# Side-chain edits in a minibinder against a PD-(D/E)XK nuclease domain-containing protein

The target is a PD-(D/E)XK nuclease domain-containing protein from *Methanomethylophilus alvi*.

Target sequence: MYADGERGKGYYDILLKSNSPCDPHIIMEFKKTRSNASDDTLRKTSENALEQIRDRKYFHGLRGDVLMHGIAVRGKDVLVSSDTVSL

Starting binder: SIEKRKKKIKKKIKKLKKKLEKEKDPEKRKKLIQMIAALFIELLVLIFQEEGDDFSMSNDDFFDVVDKIIKAQ

Predicted starting complex, target first:
């Protein structure tokens, strides 16, 4: 298992690749909100992070199961939206 | 403390990685990987929250932390 990733304005993405063909890969996208963001904004941010995993070409060269986590951070609060895909 | 919590999480990840190296059952391996992923999320959240309201850590520094966690033992 090794890590790769990219940082942009207000986000980080992380790919944890498996060394074994039957093991799932893990992709995480972190997004930060303002500390005073509403709960609805926090939820939408986590869902948007998850959708960005689906929309970006992170899957290039990957095969097998991928665990996806869209993670929104509001100060000390965290919300995670998750999904799994088979490639 | 936050540092004590981070050390506890790192120890758990190390133990689970050692179990994963020996486990051959695909379903048990998947469960171990899910547990490791959850611990990574918890650890990274603690690291990000220590930076306050601003994520000031560079991508290189961030991946250095992640690589050290993965390569730890």
């Amino acid at each position: 298992m090794y890590a790769d990733g990219e940082r942009g304005k207000g986000y980080y993405d992380i790919l944890l690749k498996s060394n074994s063909p039957c093991d799932p890969h893990i992709i995480m996208e972190f997004k930060k909100t303002r500390s005073n963001a509403s709960d609805d904004t926090l939820r939408k941010t986590s869902e948007n992070a998850l959708e960005q995993i689906r929309d970006r070409k992170y899957f290039h060269g990957l095969r097998g199961d991928v665990l996806m986590h869209g993670i929104a951070v509001r100060g000390k609060d965290v919300l995670v939206s998750s999904d799994t895909v088979s490639l | 403390s936050i540092e004590k919590r981070k050390k506890k999480i790192k120890k758990k990840i190390k133990k689970l990685k050692k179990k994963l190296e020996k486990e051959k059952d695909p379903e048990k391996r998947k469960k171990l990987i899910q547990m490791i992923a959850a611990l990574f999320i918890e650890l990274l959240v603690l690291i990000f929250q220590e930076e306050g309201d601003d994520f000031s850590m560079s991508n290189d520094d961030f991946f250095d932390v992640v690589d050290k966690i993965i390569k730890a033992q």

All structures and binding changes described here are computed predictions rather than measurements.

## The binder's second and third helices

The first design changes arginine 29 to glutamine and phenylalanine 48 to isoleucine, and its predicted affinity decreases. In the parent, meaning the best design so far, these second-helix residues form a salt bridge with target Asp23 and pack against target Tyr12 and Phe30, respectively. The variant cannot be placed reliably, so lost charge, lost aromatic surface or both could be responsible.

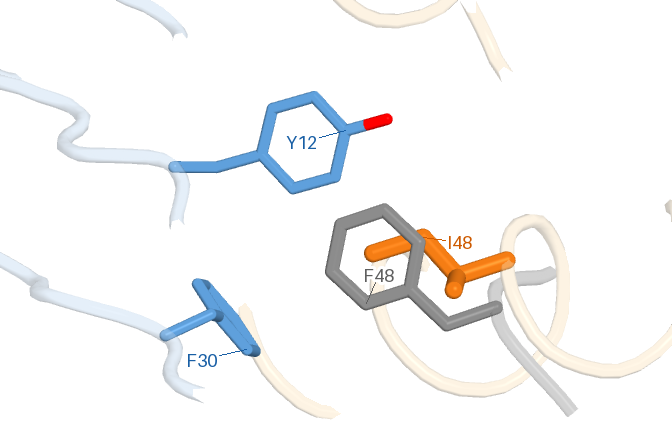
Phenylalanine 48 to isoleucine, overlaid on the parent's pose near target Tyr12 and Phe30, with the old side chain gray, the new one orange and target residues blue. Only one of the repeated predictions is pictured each time, with dashes for its possible hydrogen bonds; only those that persist from model to model count as bonds in the text.

With isoleucine 33 to tyrosine and phenylalanine 55 to leucine, the binder is expected to track the parent closely. Tyr33 keeps the packing around target Pro24 and adds a hydrogen bond to target Asp23, while loop residue 55 releases target Arg7, Tyr12 and Lys32. Gains and losses may cancel in the shifted pose, and neither edit is kept.

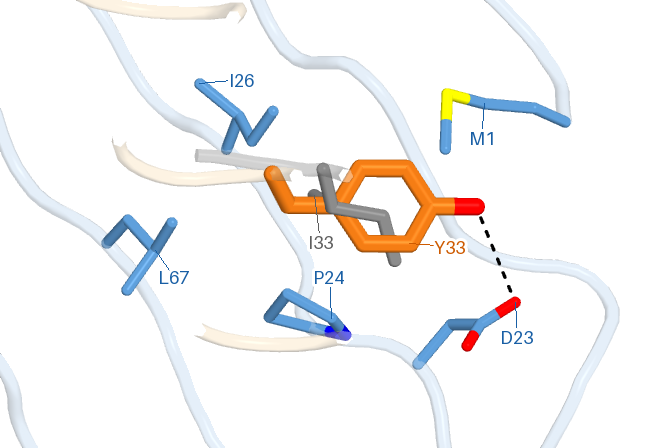
Isoleucine 33 to tyrosine, with target Asp23, Pro24 and Ile26.

A design combining lysine 7 to alanine with isoleucine 70 to phenylalanine is predicted to outperform the parent. On the third helix, Ile70 meets only target Ala3, whereas the larger ring also reaches Met1 and Leu16. Binder position 7 makes no lasting contact either way, so added hydrophobic packing is the likelier, though unisolated, cause. Both edits carry forward.

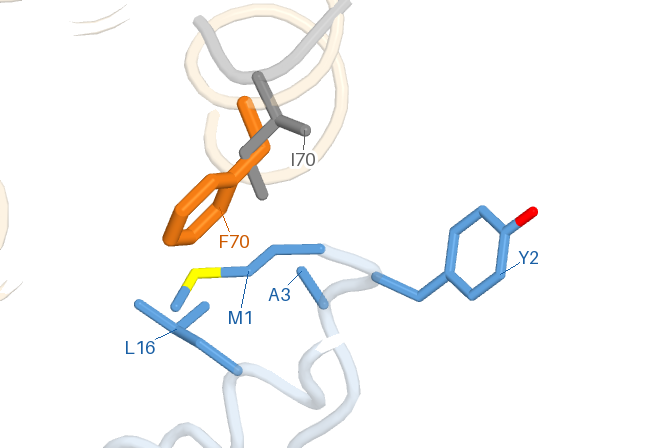
Isoleucine 70 to phenylalanine, with target Met1, Ala3 and Leu16.

If this parent is given phenylalanine 62 to leucine, it is expected to bind worse. Phe62, on the third helix, rests against target Tyr12 and Ile14. Leucine holds neither and the binder adopts a different pose, suggesting that the ring helps seat this particular parent. The edit is dropped.

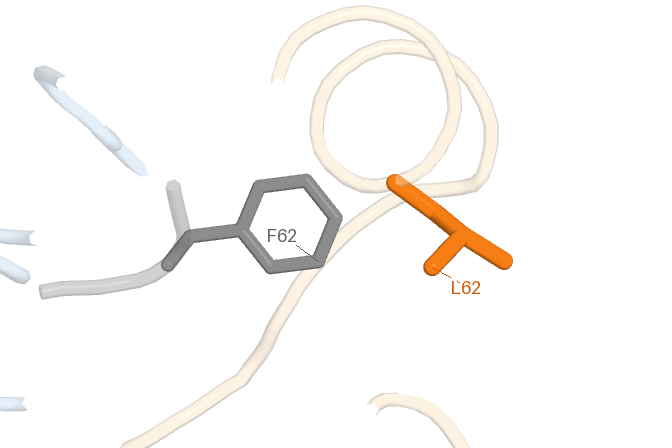
Phenylalanine 62 to leucine, with the parent overlaid on the new pose.

For lysine 30 to arginine with phenylalanine 62 to tyrosine, the prediction is weaker binding. Binder residue 30 trades its salt bridge with target Asp65 for packing against Pro24, and binder Tyr62 loses the phenylalanine's contacts as the pose shifts. Either conservative change could be at fault, and the parent stands.

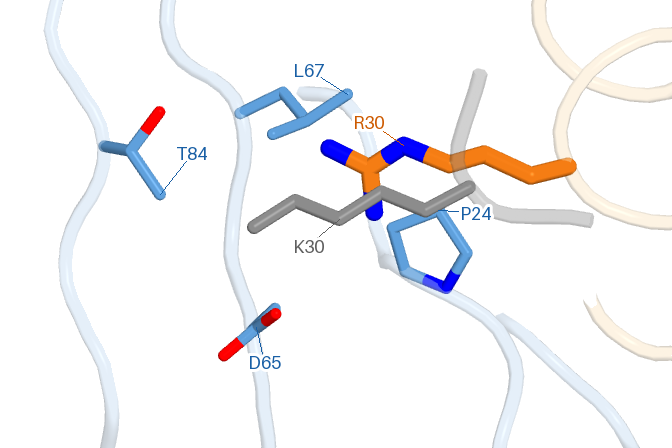
Lysine 30 to arginine, with target Pro24 and Asp65.

The predicted affinity of the arginine 29 to lysine design falls sharply. The parent's Arg29 pairs with target Asp23, but the variant has no dependable pose. Because lysine is also positive, the result suggests a need for arginine's reach or its several hydrogen-bond donors. Arginine stays.

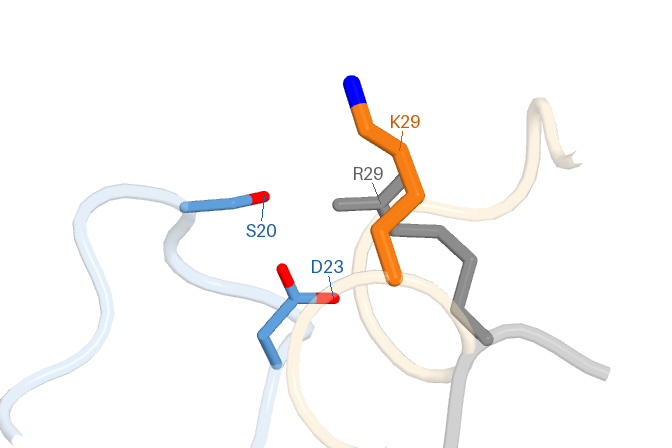
Arginine 29 to lysine, overlaid on the parent's pose near target Ser20 and Asp23.

## The target's strands and adjoining loops

With serine 56 to asparagine and phenylalanine 63 to glutamine, the binder is expected to outbind the parent. Phe63 lies against target Gly5 and Glu6, whereas Gln63 meets target Ile14 and hydrogen-bonds to the Leu15 backbone. The pose shifts, and binder Asn59 gains a bond to the backbone of target Asp13. Amides can both donate and accept hydrogen bonds, which plausibly suits this strand. Asn56, in the binder's loop, has no stable contact but may act indirectly. Both edits are kept.

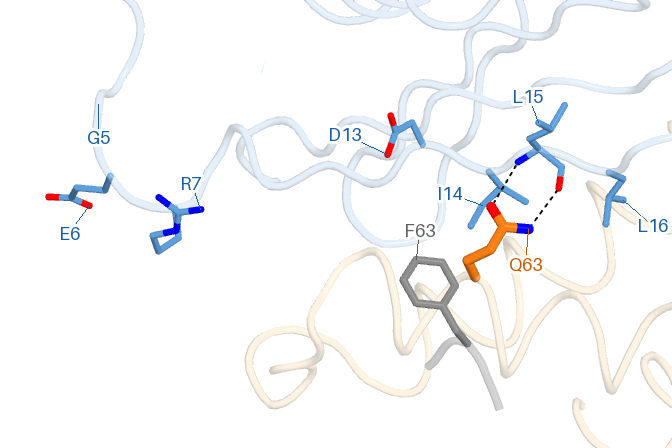
Phenylalanine 63 to glutamine, with target Gly5, Glu6, Ile14 and Leu15.

A design combining glutamine 49 to glutamate with phenylalanine 62 to leucine is predicted to surpass the parent. On the second helix, residue 49 exchanges backbone hydrogen bonds with target Gly75 and Lys76 for a salt bridge to Lys76. Leu62 now preserves the packing against target Tyr12 and Ile14, so its earlier cost may depend on the pose. Both edits enter the parent, their separate contributions unresolved.

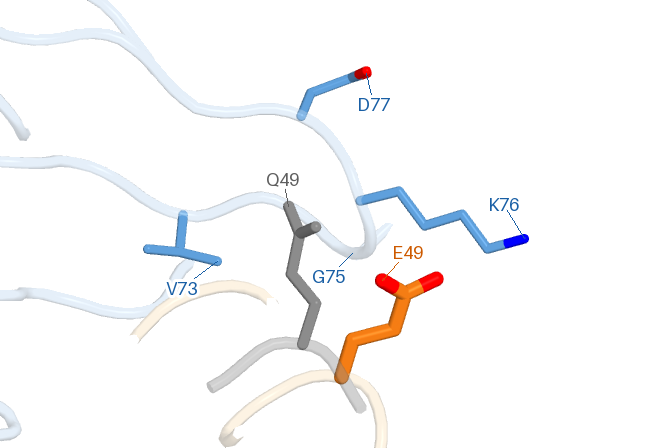
Glutamine 49 to glutamate, with target Val73, Gly75 and Lys76.

If the binder is given alanine 37 to serine, its modelled binding weakens. Serine retains this second-helix position's contact with target Ile26 and adds a hydrogen bond to His69, but binder Glu49 loses its salt bridge. The new bond may not repay the cost of taking a hydroxyl out of water. Alanine is retained.

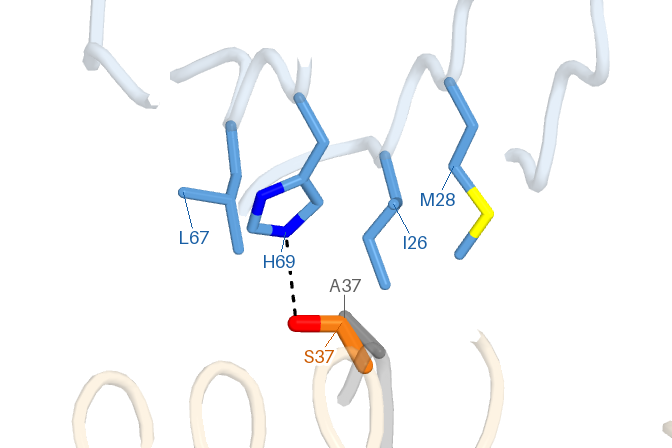
Alanine 37 to serine, with target Ile26 and His69.

For lysine 30 to arginine with phenylalanine 70 to leucine, the prediction is much weaker binding. Arg30 gains a salt bridge with target Asp65, yet Leu70 only grazes target Leu16, which also loses its contact with binder Val66. Uncovering this hydrophobic residue is a plausible cause, though the edits are not separated. Neither is kept.

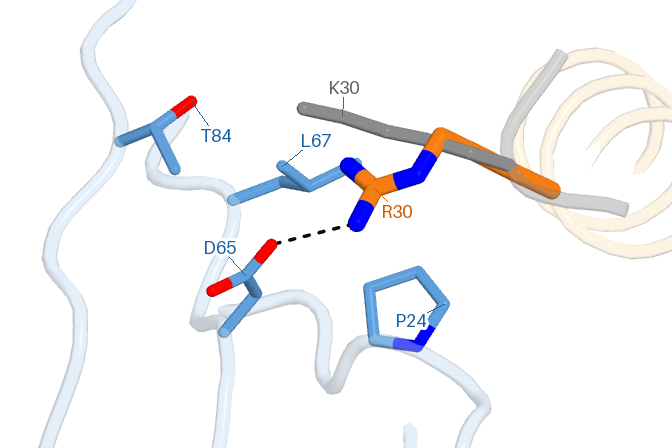
Lysine 30 to arginine, with target Pro24, Asp65, Leu67 and Thr84.

The design with phenylalanine 55 to leucine and asparagine 59 to glutamine has far lower predicted affinity. Leu55 keeps target Tyr12 but loses Tyr11. The longer Gln59 keeps the bond to the backbone of target Asp13 but not to its side chain, and binder Gln63 leaves target Ile14. The fit along the strand appears to loosen, and the parent is unchanged.

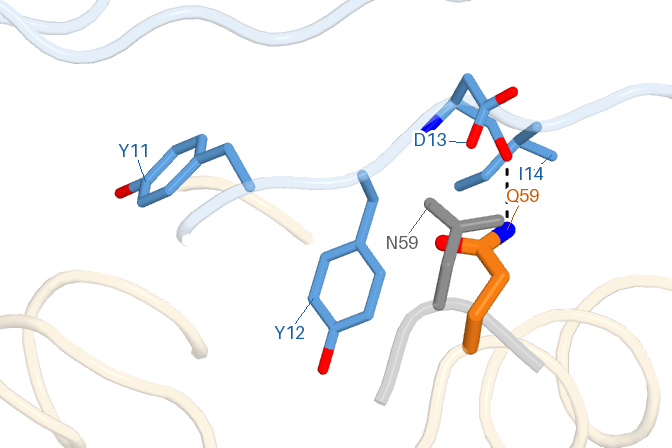
Asparagine 59 to glutamine, with target Tyr12, Asp13 and Ile14.

With leucine 62 to arginine, the binder is expected to outbind the parent. Arg62 gives up target Ile14 but stays against Tyr12, an aromatic partner that generally suits arginine. Elsewhere, binder Lys30 regains target Asp65, binder Val45 reaches target Val73, and binder Glu49 switches its salt bridge from target Lys76 to Lys32. Some aromatic packing is lost, so the benefit may lie in the overall rearrangement. This design becomes the parent.

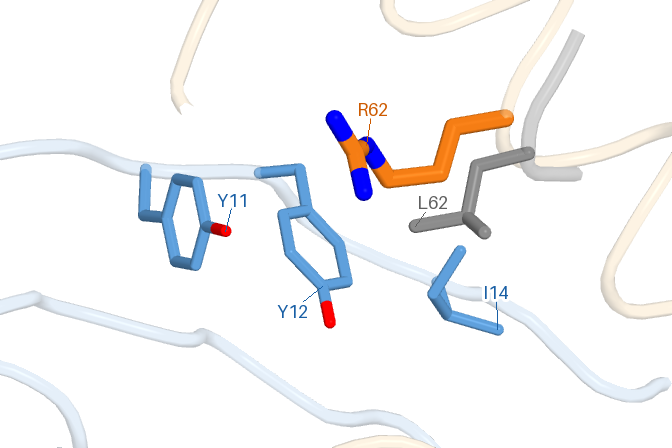
Leucine 62 to arginine, with target Tyr11, Tyr12 and Ile14.

## Polar and hydrophobic contacts across the strands

A design combining alanine 37 to serine with aspartate 67 to glutamate is predicted to fall far short of the parent. Ser37 again bonds to target His69. Binder Asp67 only brushes target Leu15 and Leu16, whereas the longer glutamate approaches target Asp4, and binder Asn59 loses both bonds to target Asp13. Charge repulsion may compound the serine's cost, and both edits are discarded.

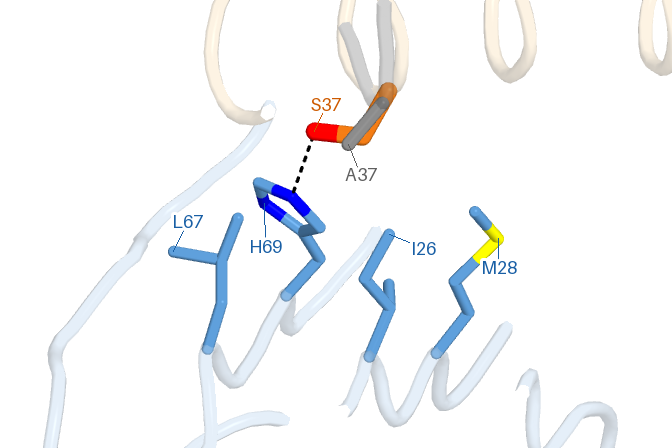
Alanine 37 to serine, with target Ile26, Met28, Leu67 and His69.

If the binder is given glutamate 3 to alanine and asparagine 59 to serine, it is expected to bind much worse. Position 3, on the first helix, has no persistent contact in either form, while Ser59 forfeits both hydrogen bonds to target Asp13. Serine is probably too short to replace the amide, and the parent stands.

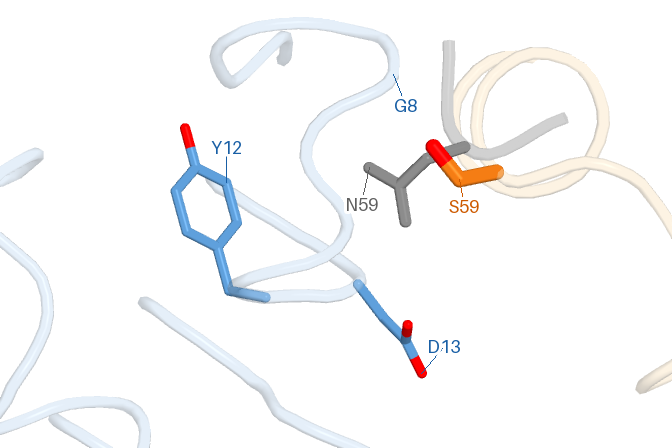
Asparagine 59 to serine, with target Gly8, Tyr12 and Asp13.

For asparagine 59 to serine alone, the prediction is again much weaker binding. Serine bonds to target Asp4 instead of Asp13, and binder Glu49 loses its bridge to target Lys32. This edit thus suffices for a large predicted loss and is rejected. Together with the glutamine design, it suggests that asparagine's length and amide both matter.

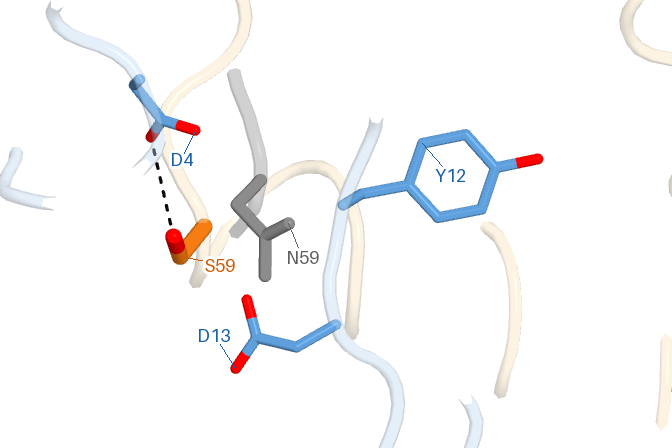
Asparagine 59 to serine, with target Asp4, Tyr12 and Asp13.

The design with aspartate 61 to glutamate and arginine 62 to leucine has lower predicted affinity. Binder residue 61 forms no steady contact either way. Leu62 recovers target Ile14, but binder Glu49 returns to target Lys76 and binder Val45 leaves target Val73. This reversal is consistent with arginine's earlier advantage, and neither edit is kept.

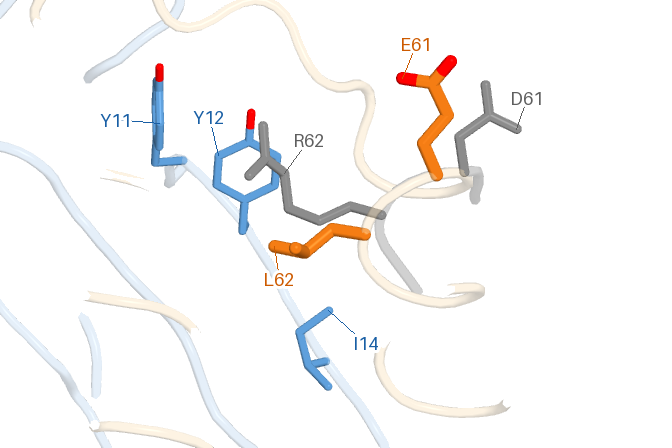
Arginine 62 to leucine and aspartate 61 to glutamate, with target Tyr11, Tyr12 and Ile14.

With glutamate 3 to alanine and phenylalanine 40 to leucine, the binder is expected to underperform the parent by a wide margin. Phe40, on the second helix, spans target Leu16 and Met28, but leucine reaches only Met28. Binder Val66 picks up target Leu16, apparently without compensating. Binder position 3 again lacks stable contact, making the lost ring the likelier, though unproven, cause. Both edits are dropped.

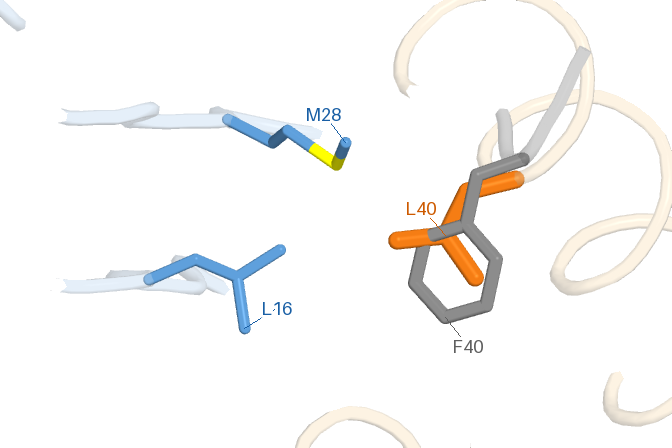
Phenylalanine 40 to leucine, with target Leu16 and Met28.

## The interface as a whole

The best design carries Ala7, Glu49, Asn56, Arg62, Gln63 and Phe70. It is predicted to bind far better than the starting binder, with a confidently modelled interface.

Final binder: SIEKRKAKIKKKIKKLKKKLEKEKDPEKRKKLIQMIAALFIELLVLIFEEEGDDFNMSNDDRQDVVDKIFKAQ

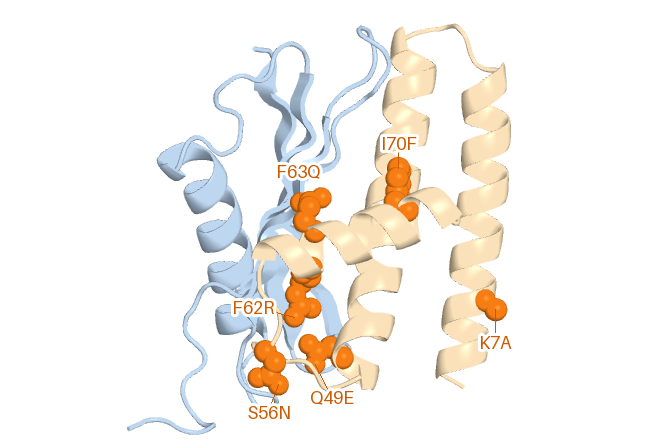
The final complex, with the target pale blue, the binder pale orange and side chains that differ from the start as orange spheres.

On the binder's second helix, the predictions favor arginine at 29 facing target Asp23, a small nonpolar residue at 37 against target Ile26, and probably phenylalanine at 40. Binder Ile33, Ile41, Leu44, Val45 and Phe48 complete the hydrophobic face, flanked by salt bridges from Lys30 and Glu49.

On the third helix, they favor asparagine at 59 and, on evidence from paired edits, glutamine at 63 for the target's strand backbone and phenylalanine at 70 over target Leu16. Position 62 appears to depend on context, with arginine preferred to leucine in the final setting.

The predictions disfavor lysine at 29, a hydroxyl at 37 and serine at 59. Less directly, they also argue against lengthening residue 59, shrinking the rings at 40 and 70, and bringing negative charge close to target Asp4.